Biochemist: What surface does the binder cover on this bacterial DUF4276 family protein?

The target sequence: MNRPAIIPIVEGHGEVEAVPLLLRRIACTVTPGLLPRINLPNRIKAKSFLNDPGYFRKHISLAAAKAAQFQGLVLILLDCEDDCPAELGPELLRRAIAIRCDVPYFVALAYREFETWFIAATESLRGWEGLPDYLAAPPDPQAIRGAKEWLSHNMPGGYDPVIHQVRFCQHFNFTAAAAIPSFQRLLAYFASYFKVE

The starting 87-residue minibinder: MRRRSERIEEAFRRLARALIEAAEKGLSPRSFFSFYAAVARNLGDADPELVREQLAEAAGMSPEELRERRSHQVRHFRAWLKVSDRY

Predicted structure:
């Protein structure tokens, strides 16, 4: 079986290390016998990527060329913040396809941000990086504006994405995080795309 | 009138289903990507020069490489269709 490739586009410095680890964990969970090739992520500045057509073209062209070379896909993982994911996602896909359409793109918008997935799985992170043993996931993690700040307030040393994203990505419980539609969507896509036939 | 994003996503779902069906019915890899590029140009407002460059690259690929690329695109469309309505 060929090892399908994933070419990630990410926005944060912490995500450069964290996202390949996360994607490998997801792939192993949904398809234990198949491990995709995960390229070093292309880190982008989200505002430039969204608002500067030349910057967008440059980064899409680079990632798509690698996907074409490795028979893989471009995975665009961005924090959605206060944007509507149902509007931003199709627009990003339309813009990417206008640059190059002979490779697959998957737009994985974290709503509201990457750390929302950790917050939904808070109980599985107790004891890691000082998170208290009594801490519970709030009833609606997506309602939290400032997920990084929420984590930071509950950690004696504060939350730093460069340090903590990769550490939490190693441990957080996927079943709990799948209560968040944006994470469930990523799991479901992987389960289907990387399915062994 | 439907919002632009809803029209875009509906059009992509229709395109994905049409391309899957075409591949299942034996549309050649070259015809597959020519059809995709033609529709994507209209959906994505693609620069015609970029489309021509993409098709020229495909014309230089071996039949085996192009079949494999089609297979990956179809696999993607099947997976994407399962989640395309939930962002």
């Amino acid at each position: 079986m060929n090892r399908p490739a994933i070419i990630p586009i990410v926005e944060g410095h912490g995500e450069v290390e964290a996202v390949p680890l996360l994607l490998r964990r997801i792939a192993c969970t949904v398809t234990p016998g198949l491990l995709p090739r995960i390229n070093l992520p292309n880190r982008i500045k989200a505002k430039s990527f969204l608002n500067d057509p030349g910057y967008f073209r440059k980064h899409i062209s680079l990632a798509a060329a690698k996907a074409a070379q490795f028979q893989g896909l471009v995975l665009i993982l961005l924090d959605c913040e206060d944007d509507c994911p149902a509007e931003l996602g199709p627009e990003l896909l339309r813009r990417a396809i206008a640059i190059r359409c002979d490779v697959p793109y998957f737009v994985a918008l974290a709503y509201r941000e990457f750390e929302t997935w950790f917050i939904a799985a808070t109980e599985s992170l107790r004891g890691w990086e000082g998170l208290p043993d009594y801490l519970a996931a709030p009833p609606d993690p997506q309602a939290i504006r400032g997920a990084k700040e929420w984590l930071s307030h509950n950690m004696p040393g504060g939350y730093d994405p460069v340090i903590h994203q990769v550490r939490f990505c190693q441990h957080f419980n996927f079943t709990a995080a799948a209560a968040i539609p944006s994470f469930q969507r990523l799991l479901a896509y992987f389960a289907s795309y990387f399915k062994v036939e | 009138m439907r919002r632009r994003s809803e029209r875009i996503e509906e059009a992509f779902r229709r395109l994905a289903r049409a391309l899957i069906e075409a591949a299942e019915k034996g549309l050649s890899p070259r015809s597959f990507f020519s059809f995709y590029a033609a529709v994507a140009r209209n959906l994505g407002d693609a620069d015609p020069e970029l489309v021509r460059e993409q098709l020229a690259e495909a014309a230089g690929m071996s039949p085996e490489e192009l079949r494999e690329r089609r297979s990956h695109q179809v696999r993607h469309f099947r997976a994407w269709l399962k989640v395309s309505d939930r962002y």

Structural biologist: Mainly the target helix from Pro85 to Ile99, the loop and strand after it, and the helix bearing Tyr189 and Tyr193. Every structure and binding change here is computed, not measured.

Biochemist: Suppose the binder gets Leu43Asp/Ala46Leu/Gln54Lys/His76Leu. On the target, Leu43 grazes Arg94, Ala46 touches Ala98, and Gln54 hydrogen-bonds to the Cys101 backbone. His76 sits against Pro104, Tyr189 and Tyr193, hydrogen-bonding to Tyr189 and the Tyr105 backbone.

Structural biologist: Predicted binding weakens greatly, with no reliable placement of the binder. Leucine cannot make histidine's side-chain hydrogen bonds, but any of these replacements could contribute.

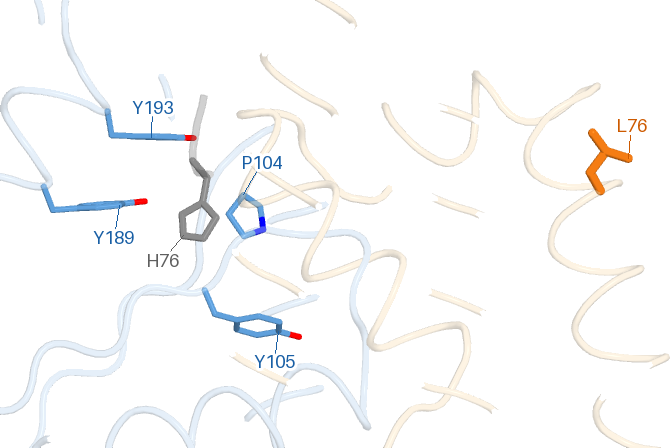
His76Leu laid onto the earlier pose near Pro104, Tyr105, Tyr189 and Tyr193, with the old side chain gray, the new one orange and target residues blue. The close-ups each come from a single predicted structure, whose polar contacts are dashed; some don't hold up in repeat predictions, and the text doesn't count them.

Biochemist: Does Arg4Asp/Ala40Ile/Arg69Ile/His76Tyr outperform the baseline, still our starting design? Arg4 and Arg69 form salt bridges with target Glu91 and Asp102, Ala40 touches Cys101, and His76 has those hydrogen bonds.

Structural biologist: No, it is predicted to underperform badly, and no dependable complex emerges. Tyrosine may be too large at 76, though the other replacements confound that reading.

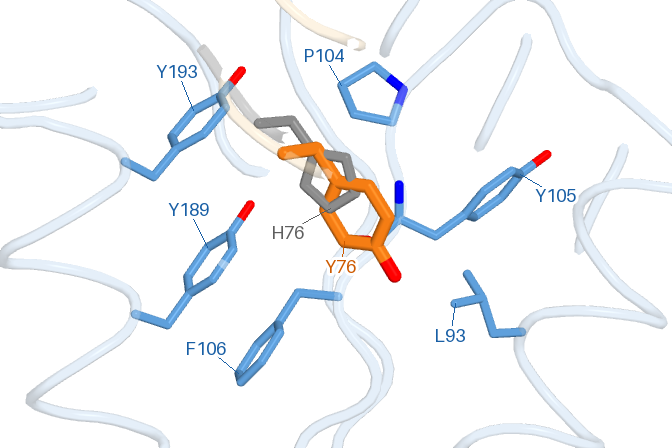
His76Tyr with target Pro104, Tyr105, Phe106, Tyr189 and Tyr193.

Biochemist: Say whether Phe33Tyr/Glu57Val/Arg75Glu/Ala79Ile raises binding. Phe33 touches target Asp102, Glu57 pairs with Arg100, Arg75 hydrogen-bonds to the Tyr193 backbone, and Ala79 nestles against Tyr189, Ser192 and Tyr193.

Structural biologist: It doesn't; predicted binding falls steeply, leaving the pose uncertain. Crowding at 79 and charge reversal at 75 are plausible causes, neither isolated here.

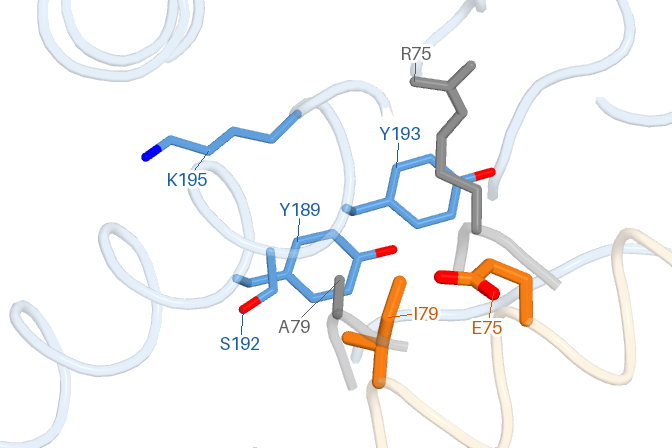
Ala79Ile and Arg75Glu with target Tyr189, Ser192, Tyr193 and Lys195.

Biochemist: Suppose we introduce Asp45Leu, in a binder loop that skims target Arg94 and Ala98.

Structural biologist: Binding would likely improve, so this becomes the baseline. Leu45 only brushes Ile97 and Ala98, but binder Leu50 gains contact with Ala98 and Cys101, and Tyr36 hydrogen-bonds to the Cys101 backbone. Some contacts elsewhere go, including Arg86's bond to target Gln184. Replacing a charge beside this nonpolar patch may let the neighbors settle closer.

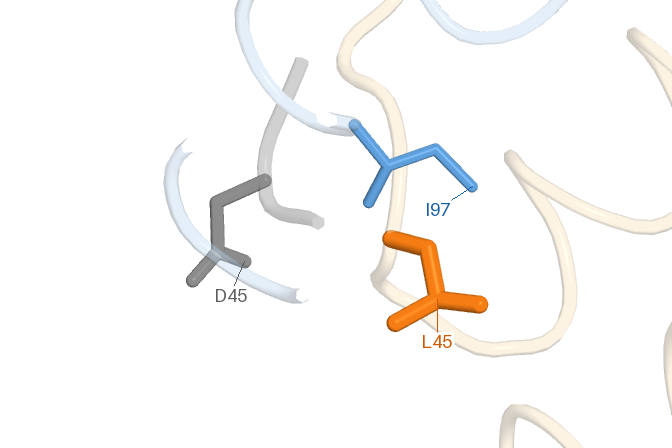
Asp45Leu beside target Ile97, with the old binder laid onto the new pose.

Biochemist: Does Tyr36His outperform that baseline? Tyr36, in the binder's second helix, rests against Cys101 and Asp102 and bonds to the Cys101 backbone.

Structural biologist: No, they are predicted to perform alike, so tyrosine stays. Histidine keeps the hydrogen bond but loses the packing, and binder His76 loses its bond to Tyr105. A large ring seems dispensable at 36.

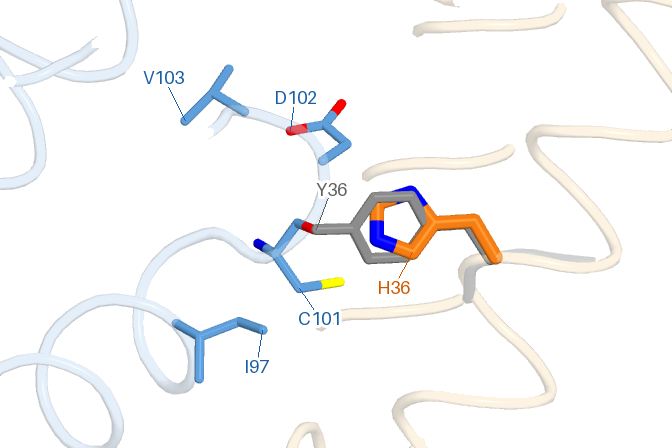
Tyr36His with target Ile97, Cys101, Asp102 and Val103.

Biochemist: Say whether Phe12Tyr raises binding. Phe12, in the first helix, lies against target Leu93, Arg94 and Ile97.

Structural biologist: It doesn't; predicted binding is flat, and we keep phenylalanine. Tyrosine loses Arg94 but still covers Leu93 and Ile97, so either ring apparently suits those greasy side chains.

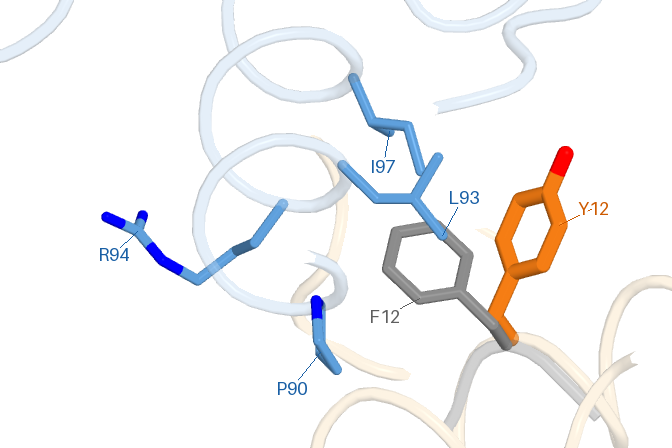
Phe12Tyr with target Pro90, Leu93, Arg94 and Ile97.

Biochemist: Suppose we make Arg78Asn. Arg78, in the fourth helix, hardly reaches target Ser192.

Structural biologist: Binding would probably weaken sharply, and the binder has no credible pose. So faint a contact doesn't explain that. Asparagine favors helices less than arginine and might unsettle this one.

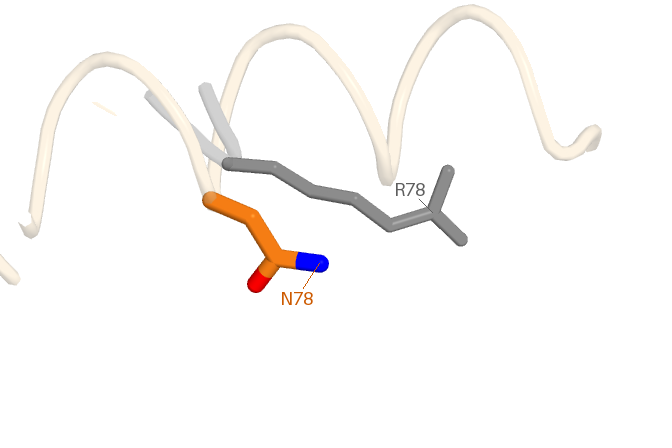
Arg78Asn, with no target residue close enough to draw.

Biochemist: Does Ala79Val outperform the baseline? That is the alanine against Tyr189, Ser192 and Tyr193.

Structural biologist: No, it is predicted to do far worse. Valine still meets Tyr189 and Ser192, but both it and binder His76 lose Tyr193. A branched side chain probably wedges the helices apart, which would also fit the earlier isoleucine variant.

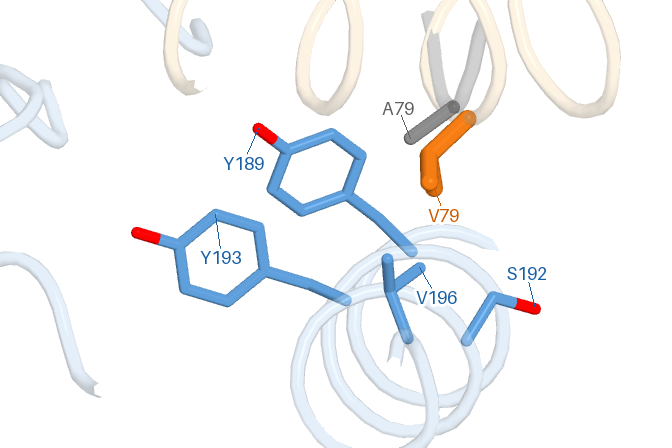
Ala79Val with target Tyr189, Ser192, Tyr193 and Val196.

Biochemist: Say whether Phe33Tyr/Leu45Val/Leu50Ile/Tyr87Pro raises binding. Phe33 meets target Asp102, Leu45 brushes Ile97 and Ala98, and Leu50 spans Ala98 to Cys101. Tyr87 covers Pro85, Ala86, Gly89 and Pro90 and hydrogen-bonds to Arg185.

Structural biologist: It doesn't; it lowers predicted binding. Tyr33 and Pro87 make no lasting contact, Val45 grazes Ile97, and Ile50 retains only Ile99. Binder Arg86 also loses its backbone bond to Arg185. The reduced coverage probably costs binding, though no single replacement can be blamed.

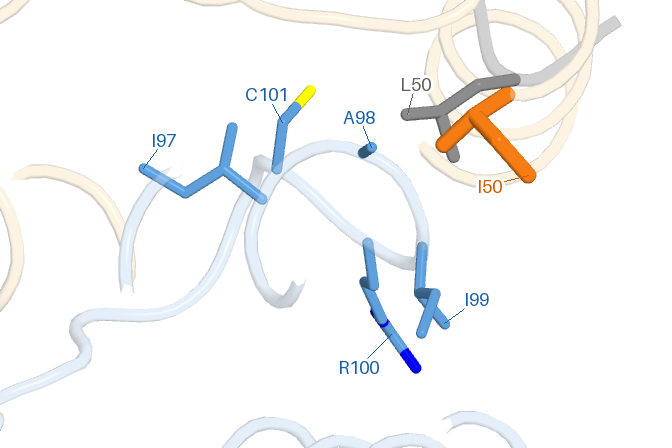
Leu50Ile with the target stretch from Ile97 to Cys101.

Biochemist: Suppose Leu50Phe goes in alone, where the third helix meets that Ala98 to Cys101 stretch.

Structural biologist: Binding would probably weaken. Phenylalanine keeps Ala98, Ile99 and Arg100 but loses Cys101, while binder Gln54 slips off Asp102. The rigid ring may fit this turn less well than an aliphatic chain.

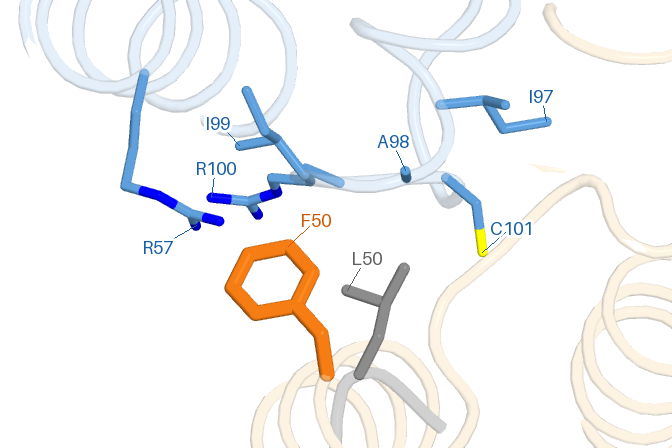
Leu50Phe with target Arg57 and Ile97 through Cys101.

Biochemist: Does Leu45Asn/Gln54Tyr/His76Ala/Val83His outperform the baseline? Leu45 borders target Ile97, Gln54 touches Cys101 and Asp102, and His76 bonds to Tyr105 and Tyr189. Val83 sits among Phe106, Arg185, Ala188 and Tyr189.

Structural biologist: No, predicted binding is much poorer, without a trustworthy pose. Alanine removes the histidine ring, while His83 brings polarity into a largely nonpolar site. Each variant lacking His76 has fared badly, but always alongside other replacements.

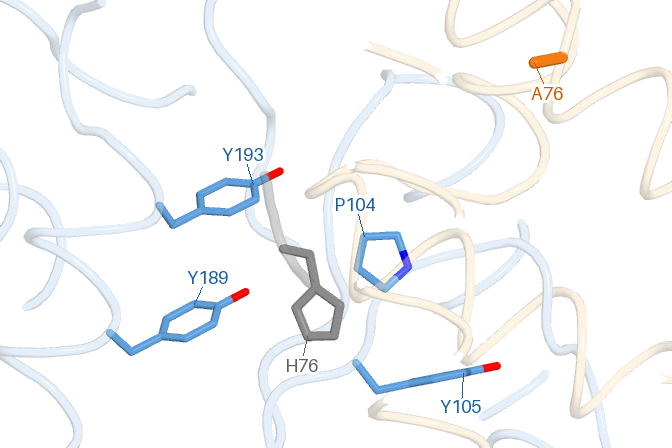
His76Ala laid onto the earlier pose near target Pro104, Tyr105, Tyr189 and Tyr193.

Biochemist: Say whether Glu9His/Glu57Leu/His72Thr/Tyr87Trp raises binding. Glu9 touches target Pro90, and Glu57 pairs with Arg100 but lies near the like-charged Asp102. His72 meets Pro4 and bonds to the Gln71 backbone, while Tyr87 covers the Pro85 to Pro90 patch and bonds to Arg185.

Structural biologist: It does, by prediction, and all four enter the baseline. Trp87 gives up Arg185 but reaches Leu93, Thr72 meets Pro104, and His9 and Leu57 make only glancing contact. Binder Gln73 gains a bond to the Cys101 backbone as Tyr36 loses its own. Broader nonpolar coverage or less repulsion near Asp102 could help, but the credit cannot be divided.

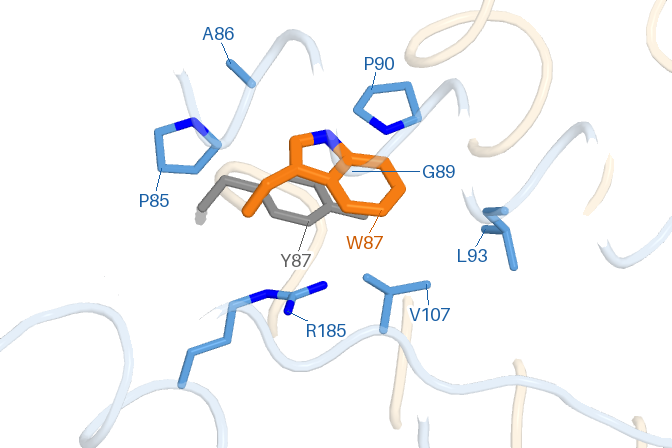
Tyr87Trp with target Pro85, Ala86, Gly89, Pro90, Leu93, Val107 and Arg185.

Biochemist: Suppose we add Glu68Lys. Glu68, in the fourth helix, leans against target Gln71.

Structural biologist: Binding would likely drop a great deal. The binder adopts a different pose, in which Lys68 has no stable partner. Charge reversal may disfavor the original arrangement, though the Gln71 contact alone doesn't explain it.

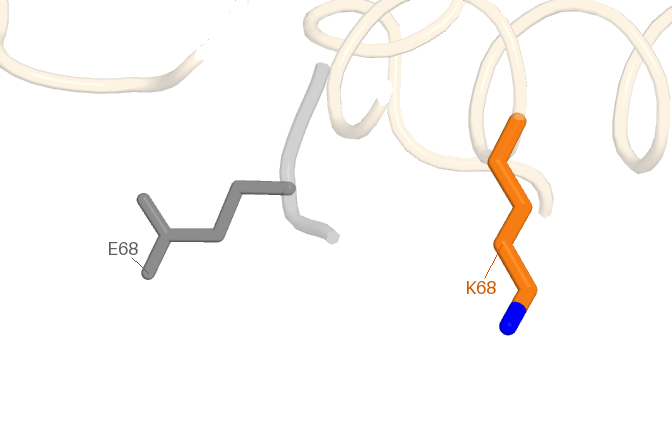
Glu68Lys with the old binder laid onto the new pose and no target residue close enough to draw.

Biochemist: Does Arg4Asp alone outperform the baseline? Arg4 pairs with target Glu91 while sitting near Arg94.

Structural biologist: No, predicted binding is similar, and arginine stays. Asp4 makes no persistent contact. Losing the attraction may be offset by losing the repulsion, and this replacement probably wasn't the main problem in round two.

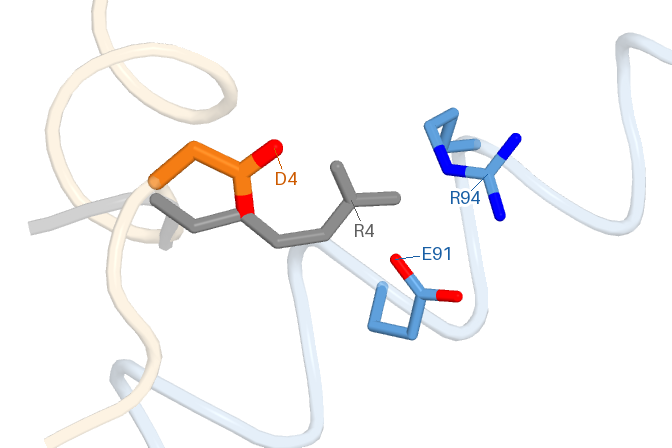
Arg4Asp with target Glu91 and Arg94.

Biochemist: Say whether Tyr36Arg/Gln54Asn/Arg69Val/Trp80Tyr raises binding. Tyr36 touches target Cys101, Gln54 bonds to its backbone, and Trp80 meets Phe106. Arg69 bonds to the Ala68 backbone and pairs with Asp102, near Arg100.

Structural biologist: It doesn't; predicted binding is level, so the baseline stands. Arg36 bonds to the Cys101 and Asp102 backbones, Asn54 touches both residues, Val69 meets Gln71, and Tyr80 skims Leu93 and Tyr189. The new hydrogen bonds may compensate for the lost ones and the salt bridge.

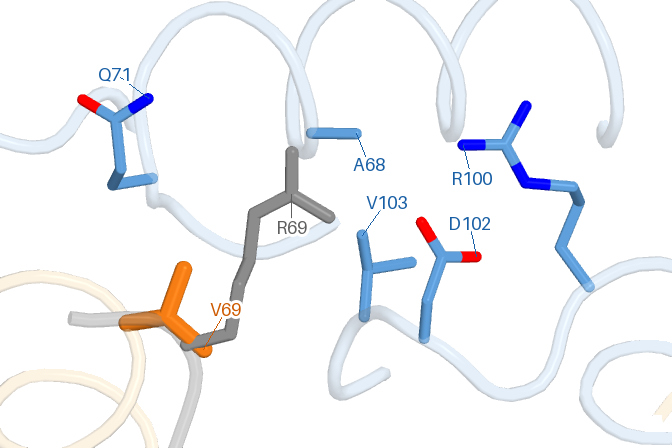
Arg69Val with target Ala68, Gln71, Arg100, Asp102 and Val103.

Biochemist: Suppose we introduce Ser5Ala/Leu45Phe/Arg69Glu/Arg78Trp. Ser5 touches target Glu87, Leu45 now rests on Ile97, Arg69 pairs with Asp102, and Arg78 grazes Ser192.

Structural biologist: Binding would probably fall drastically, with no convincing complex. Glu69 could repel Asp102. Arg78 is also gone again, and since tryptophan suits helices better than asparagine, arginine's charge or reach may matter. Neither cause is isolated.

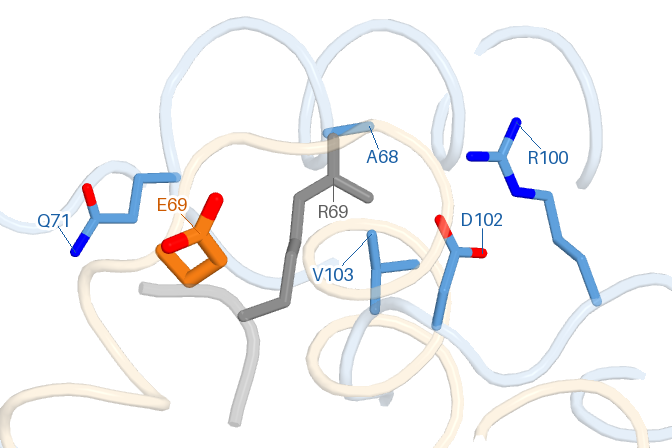
Arg69Glu laid onto the earlier pose near target Ala68, Gln71, Arg100, Asp102 and Val103.

Biochemist: Does Leu50Ile alone outperform the baseline? Leu50 now contacts target Ala98, Arg100 and Cys101.

Structural biologist: No, they are predicted to bind alike, so leucine stays. Isoleucine loses Arg100 but keeps Ala98 and Cys101. Both it in round nine and phenylalanine lost Cys101 in weaker designs, hinting that this contact matters.

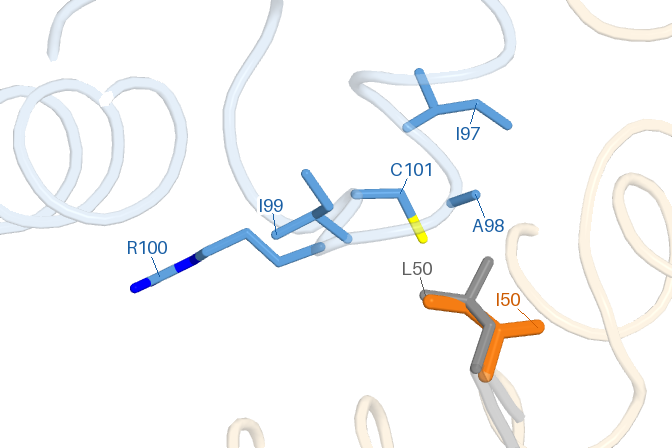
Leu50Ile with target Ile97, Ala98, Ile99, Arg100 and Cys101.

Biochemist: Which design is best overall?

Structural biologist: The round twelve design, carrying Glu9His/Asp45Leu/Glu57Leu/His72Thr/Tyr87Trp. It is predicted to bind better than the start, with a confidently modelled interface.

Its sequence: MRRRSERIHEAFRRLARALIEAAEKGLSPRSFFSFYAAVARNLGLADPELVREQLALAAGMSPEELRERRSTQVRHFRAWLKVSDRW

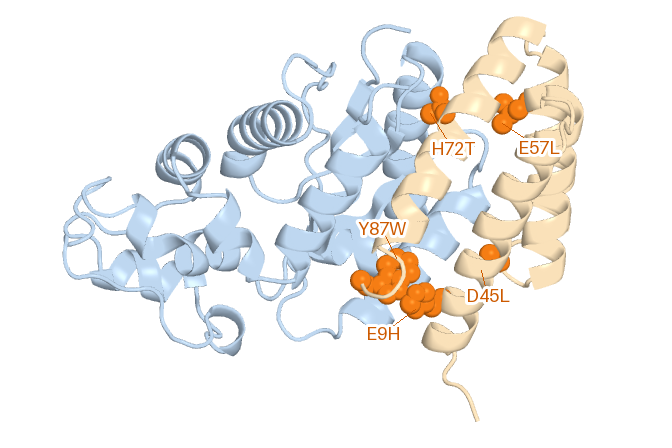
The whole final complex, target pale blue and binder pale orange, with side chains that differ from the start as orange spheres.

Biochemist: What does this target want from a binder?

Structural biologist: The predictions favor a close-fitting fourth helix, with a small alanine at 79 against target Tyr189 and Tyr193. On less direct evidence, they favor a hydrogen-bonding histidine at 76 and a compact nonpolar valine at 83. Along the target's Pro85 to Cys101 stretch, they favor an aromatic ring at binder 12, leucine at 45, leucine or isoleucine at 50, and probably a large ring at 87. Binder positions 4 and 36 look tolerant. Keep Arg78 and Glu68, although their contacts don't reveal why. Avoid branching at 79, phenylalanine at 50, lysine at 68 and, tentatively, negative charge facing target Asp102.